# A helical minibinder against a motility quorum-sensing regulator

The target was the motility quorum-sensing regulator, toxin of MqsA, from an unclassified Butyrivibrio, possibly represented by a single domain.

Target sequence: MPDVLPPPADKWIVQSELIRIKLILDNPQNVTFAGERNKNMEFLAELGITPEGCFTYLRQMSYKNYLSGPTNDRDTDDKACIWEFGLVIECTNVYVKIKHLSDEGLLILSFHKAEKPFIFRFS

Starting minibinder, 65 residues: SSEPEQRQQFREMIAEYRAISDRNGFDEGGDPEADSAMAAVDTASVDDLKRRMLRLIRKLQRAAQ

Predicted structure:
Amino acid sequence: MPDVLPPPADKWIVQSELIRIKLILDNPQNVTFAGERNKNMEFLAELGITPEGCFTYLRQMSYKNYLSGPTNDRDTDDKACIWEFGLVIECTNVYVKIKHLSDEGLLILSFHKAEKPFIFRFS
Amino acid sequence: SSEPEQRQQFREMIAEYRAISDRNGFDEGGDPEADSAMAAVDTASVDDLKRRMLRLIRKLQRAAQ
Repeated sequence: MPDVLPPPADKWIVQSELIRIKLILDNPQNVTFAGERNKNMEFLAELGITPEGCFTYLRQMSYKNYLSGPTNDRDTDDKACIWEFGLVIECTNVYVKIKHLSDEGLLILSFHKAEKPFIFRFS
Repeated sequence: SSEPEQRQQFREMIAEYRAISDRNGFDEGGDPEADSAMAAVDTASVDDLKRRMLRLIRKLQRAAQ
């Protein structure tokens, strides 16, 4: 048997988190982009956009883009702060990973080409 | 986004918050904070509406715990 995916968060929990993400995106100084990750900067360059340029795509997400979360940040042991989404941009599957730094702060950890197919939890 | 578009987005977010709250039974006894936010959507500053909306979302998320 293949590995069993963890159960998804309830749809309303995902919807509430997306509202919060979109509100924070409207305060760009509270959003950090992980530019030290080569895949992120290479993908931005390929699209010809700045880190703030990716916010347009993130604002269009709905619960149908949800892949996973909340999960812990394994590097810092911060609890229940990681959310993962999948997008399609110009026929490319794009993997998005977002960490809540606070109620009002976000870190965009991943915005790059997906390395495997998405398993969307809602349709 | 223009300011009228932002205010329309806030109206939609508050409505979505209410729909989520209602479907899950979280608003028994009403929700005066949401009522106040909707009444202020055209008159409060955009920054004030953001703070109010974040407070509503945090309240909803605490109900999940």

The site followed a helical stretch of the target from W12 to D26, bordered by loop residues N27, D103 and E104. Binder helices 1 and 3 lay against the target's hydrophobic W12, I19 and L23. Binder Q61 hydrogen-bonded to target S16 and E17, and binder R58 formed a salt bridge with target D103. Every structure and effect on binding described here came from computation, not experiment.

## Helix 3 along the target helix

The first design carried M53->I in helix 3, and predicted affinity increased greatly. Both side chains rested on target L23, although binder L54 now lost its contact there. Target D26 gained a hydrogen bond from binder Q6, along with packing and a salt bridge from binder K50. The shorter, less flexible isoleucine may have seated this end of the binder more favorably. I53 was kept.

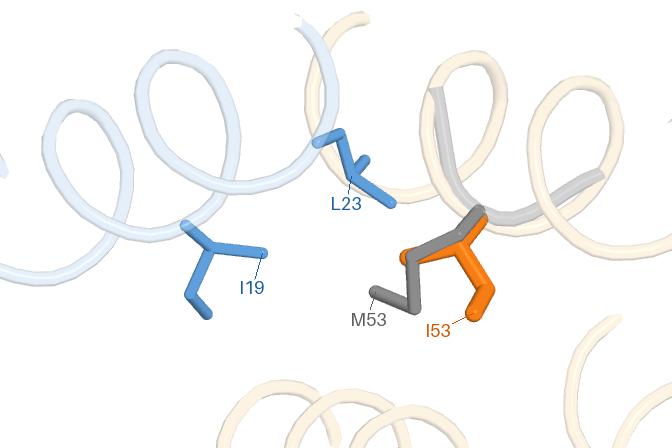
M53->I beside target I19 and L23, with the old side chain in gray, the new in orange and target residues in blue. Throughout, dashed lines are the polar contacts of just the one model drawn; the text goes by what most predictions agree on, which may be fewer bonds.

One turn along, I57->L was predicted to be highly deleterious. Isoleucine had touched target S16 and I19, whereas leucine reached only I19, with the binder in a different pose. The two are isomers, so branching probably mattered. I57 stayed.

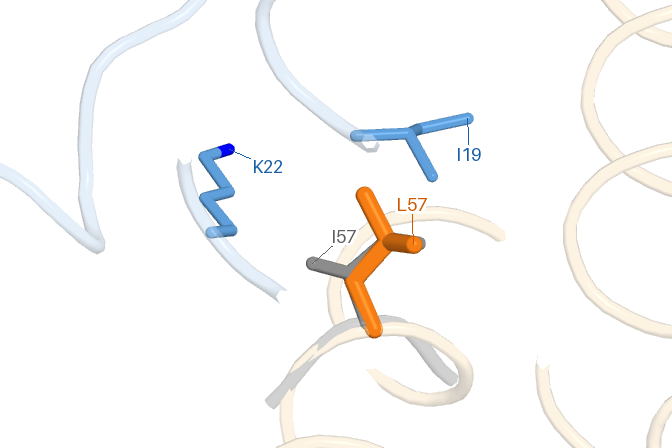
I57->L near target I19 and K22, with the old binder overlaid on the new pose.

With A63->H near the end of helix 3, the design was expected to be a much stronger binder. Alanine had made no lasting contact, while histidine lay against target W12, plausibly giving the indole a flat partner. Binder I57 also traded target S16 for R20, and binder L60 picked up S16. H63 was carried forward.

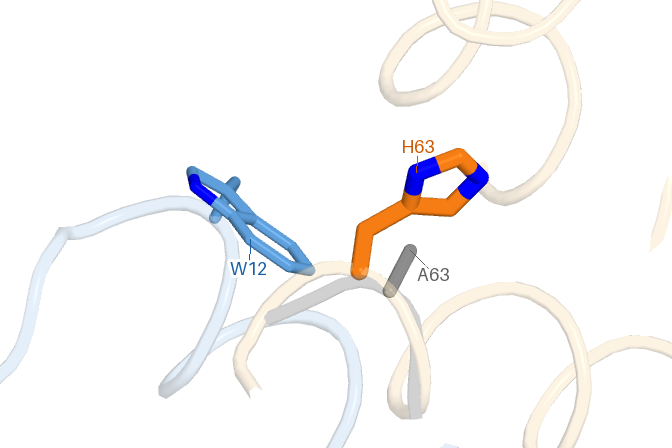
A63->H beside target W12.

Together, R58->Y, Q61->T and H63->F in helix 3 were expected to hurt greatly. The binder shifted, losing the salt bridge from position 58 to target D103, the hydrogen bonds from 61 to target S16 and E17, and the packing of 63 against target W12. T61 only grazed target L23, and helix 1 lost contacts too. No single replacement could be blamed, and none was kept.

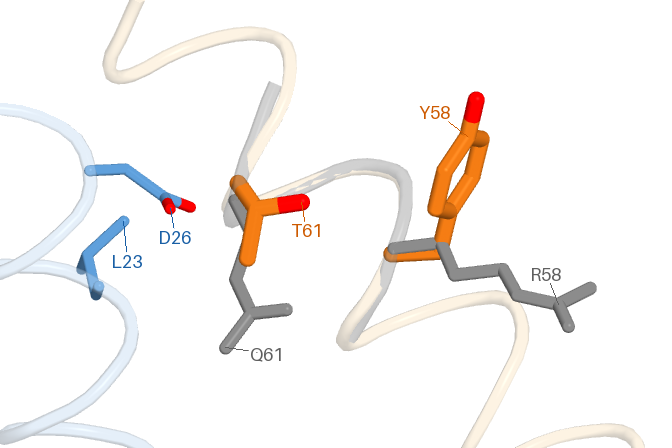
Q61->T and R58->Y with target L23 and D26, the old binder overlaid on the new pose.

## Helix 2 and the surface around target L23 and D26

The replacement S36->A in helix 2 was predicted to be very damaging and was discarded. Neither side chain steadily touched the target, yet binder K50 lost its packing against target N27, as did binder R58 against target D103. The local contacts did not explain so large an effect.

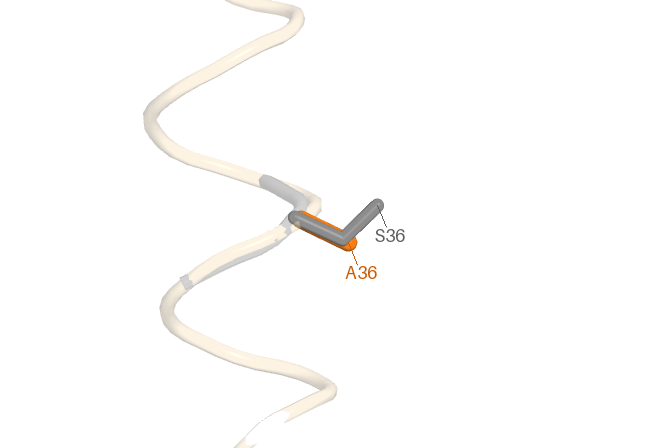
S36->A, with no target residue close enough to be drawn.

In helix 1, F10->L was predicted to be neutral. Phenylalanine had rested against target L23, which leucine only brushed, suggesting that the ring was dispensable. F10 remained.

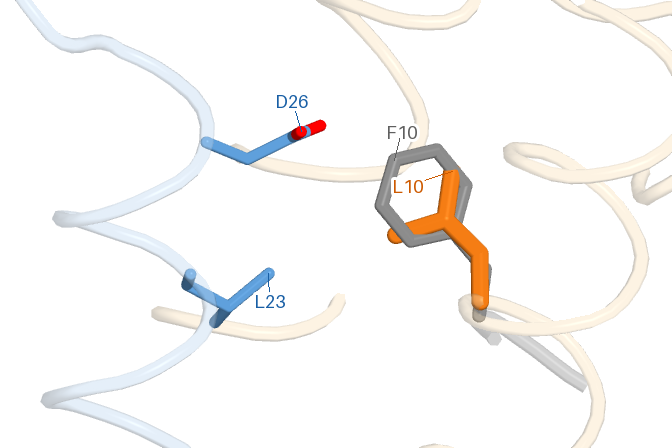
F10->L beside target L23 and D26.

The next design combined D22->H in helix 1 with K50->R and R58->K in helix 3, and predicted affinity increased. Position 22 made no steady contact in either form, and K58 preserved the salt bridge to target D103. R50 retained the salt bridge and backbone hydrogen bond to target D26. It gained packing against target L23 but gave up packing against D26 and a hydrogen bond to N27, while binder F10 now touched D26. The credit could not be divided, and all three replacements entered the best design so far.

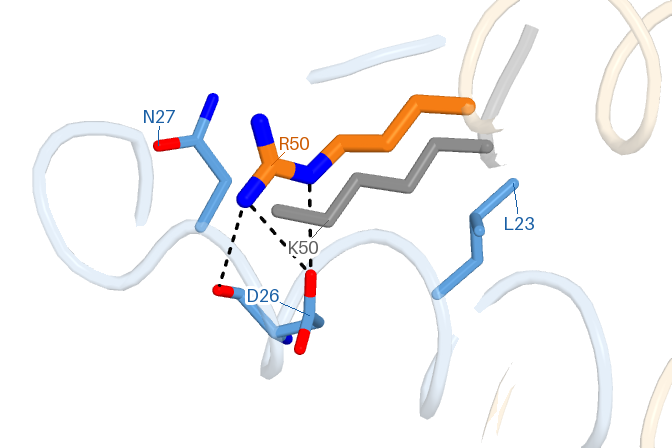
K50->R among target L23, D26 and N27.

After R50->Y, predicted affinity decreased sharply, and arginine was retained. The variant could not be placed reliably on the target, so its contacts were unknown. Loss of the positive charge facing target D26 was a plausible cause.

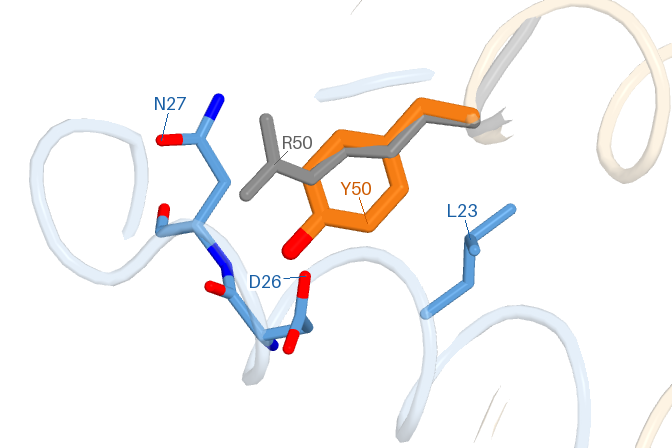
R50->Y laid onto the earlier design's pose, near target L23, D26 and N27.

## The target's acidic loop and hydrophobic face

A design with L54->E in helix 3 was expected to be a far weaker binder and was dropped. Leucine had nestled against target R20, D103 and E104, whereas glutamate met target W12 in a different pose. A carboxylate beside two acidic residues probably disfavored the original arrangement.

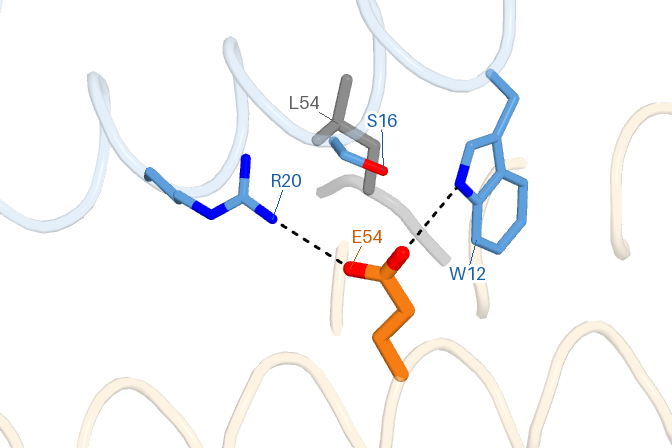
L54->E with target W12, S16 and R20, the old binder overlaid on the new pose.

The helix 1 replacement M13->L was predicted to be tolerated, without a gain. Leucine covered the same target residues, I19, K22 and L23, so either nonpolar side chain seemed adequate. M13 stayed.

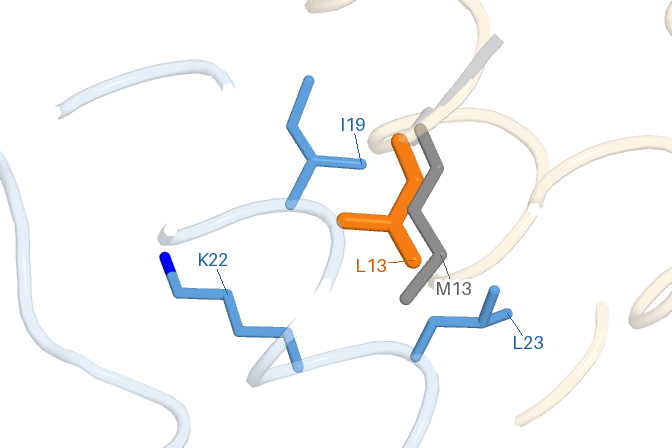
M13->L against target I19, K22 and L23.

In the loop after helix 1, F26->Y left predicted affinity about the same and was not adopted. Both rings lay against target W12, and the hydroxyl apparently added little. Binder R50 gained packing against target D26 without evident benefit.

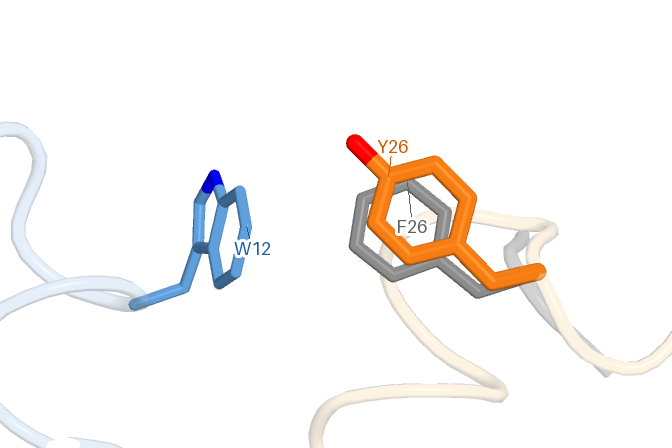
F26->Y beside target W12.

## The middle and ends of helix 3

The combination of I57->Y, Q61->H and A64->I was predicted to be strongly deleterious. Y57 added target S16 to its contacts, while I64 kept target I13 but lost W12. H61 hydrogen-bonded to target S16 and R20 instead of S16 and E17, and leaned on E17 and W83. Helix 3 gained further packing, but binder Q6 and F10 let go of target D26, and binder E16 of target I19. The added bulk may have levered helix 1 away. None of the three was kept.

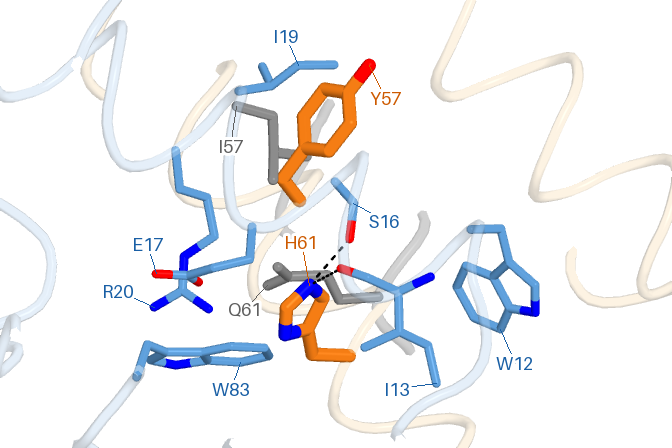
Q61->H and I57->Y among target W12, I13, S16, E17, I19, R20 and W83.

The replacement R50->H was expected to hurt badly. Arginine's bonds to target D26 disappeared, and in a different pose histidine touched and hydrogen-bonded to target W12, at the opposite end of the site. Shorter and mostly uncharged, histidine was probably a poor partner for the aspartate. R50 stayed.

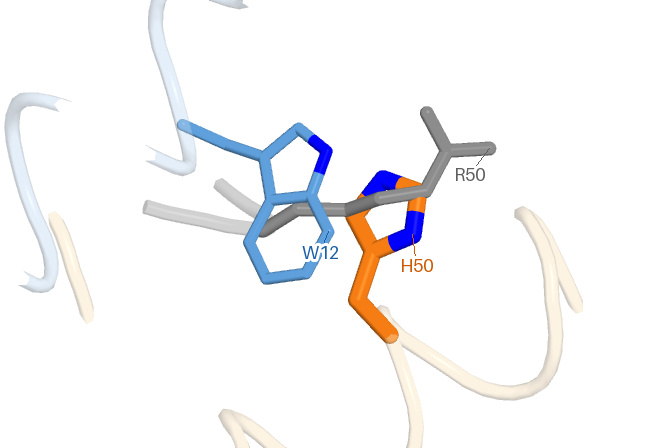
R50->H near target W12, with the old binder overlaid on the new pose.

With R50->L, the design was expected to be a weaker binder, though by a smaller margin. The pose changed, placing leucine against target I19, K22 and L23. This packing may have partly offset the missing salt bridge to target D26, but arginine was again retained.

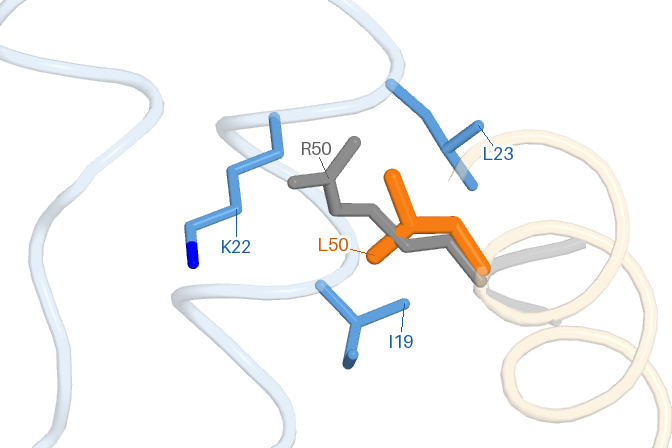
R50->L near target I19, K22 and L23, with the old binder overlaid on the new pose.

Near the other end of helix 3, Q61->S caused a large decrease in predicted affinity. Glutamine had hydrogen-bonded to target S16 and E17. Serine instead bonded to the distant target D26, implying a rearrangement, and binder K58 and L60 lost packing contacts. Serine was probably too short to reproduce the original bonds, and Q61 remained.

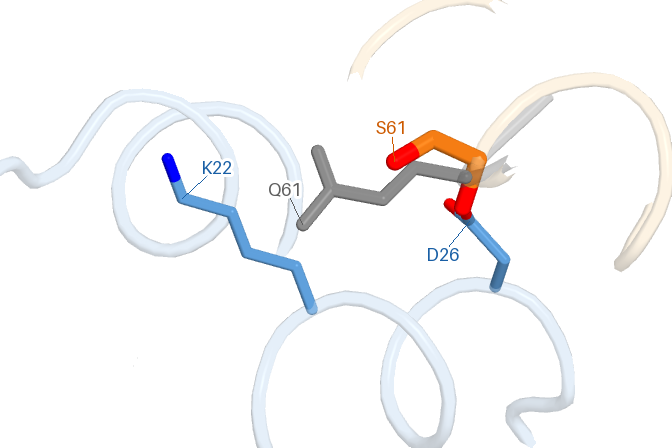
Q61->S near target K22 and D26, with the old binder overlaid on the new pose.

## Around target W12, Q15 and I19

Late in helix 1, R23->Q was predicted to be neutral and was not carried forward. Arginine had only skimmed target Q15 and glutamine made no lasting contact, consistent with a peripheral position.

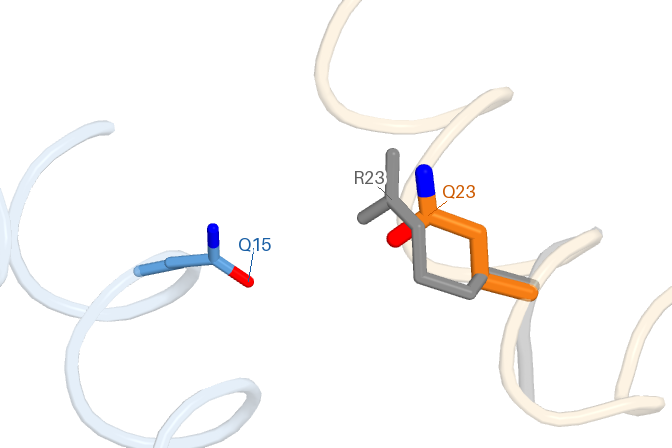
R23->Q near target Q15.

The loop replacement F26->W was expected neither to help nor to hurt. The larger ring still met target W12, although binder N24 no longer did. Binder L60 lost target S16, while binder R50 gained packing against target D26. Ring size seemed to matter little, and F26 stayed.

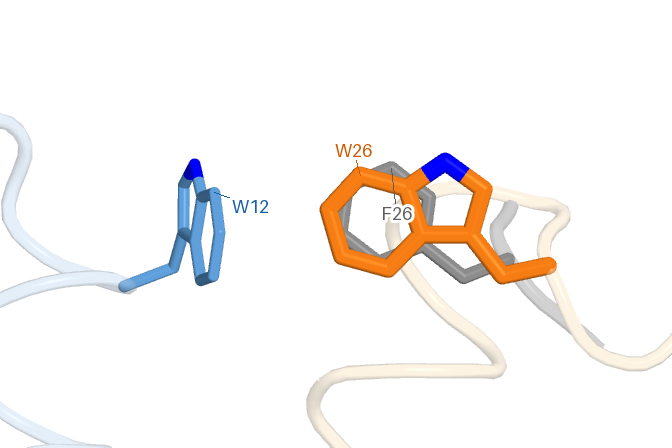
F26->W beside target W12.

When I57->L was repeated on the best design so far, it was again predicted to be very damaging. Leucine kept target I19 but lost R20, and binder L54, K58 and L60 lost packing against target R20, D103 and S16, respectively. Isoleucine's shape appeared to help seat this whole stretch of helix 3, and it was retained.

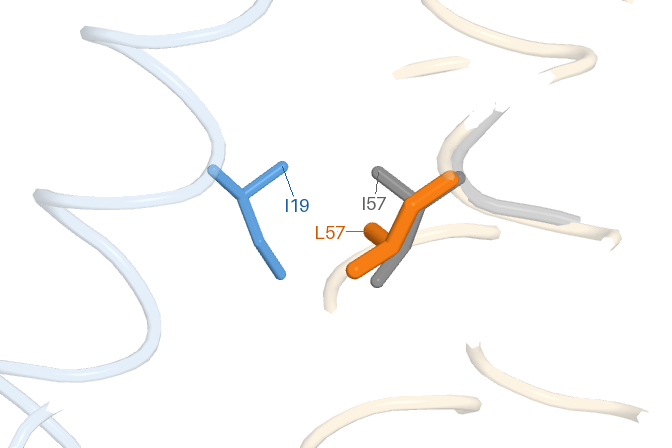
I57->L near target I19, with the old binder overlaid on the new pose.

## The interface as a whole

The best design overall carried D22->H, K50->R, M53->I, R58->K and A63->H. It was expected to be a much stronger binder than the start, and its interface was modelled with confidence.

Final sequence: SSEPEQRQQFREMIAEYRAISHRNGFDEGGDPEADSAMAAVDTASVDDLRRRILRLIKKLQRHAQ

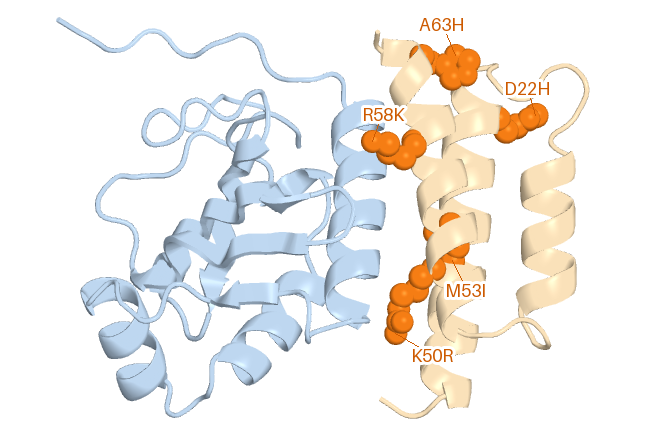
The final complex, with the target in pale blue, the binder in pale orange and side chains that differ from the start as orange spheres.

The predictions favored an interface carried chiefly by binder helix 3. Its packing came from isoleucine at 53 against target L23, isoleucine at 57 against target I19 and R20, leucine at 54 beside the target's acidic loop, and histidine at 63 against target W12. Its preferred polar groups were a long, positive side chain at 50 for target D26, lysine or arginine at 58 for target D103, and glutamine at 61 for target S16 and E17.

Elsewhere the binder had more freedom, accepting leucine at 10 or 13, glutamine at 23 and any of three aromatic side chains at 26. The predictions disfavored removing the charge at 50, glutamate at 54, leucine at 57, a short side chain at 61, the combined enlargement of 57, 61 and 64, and, for unclear reasons, alanine at 36.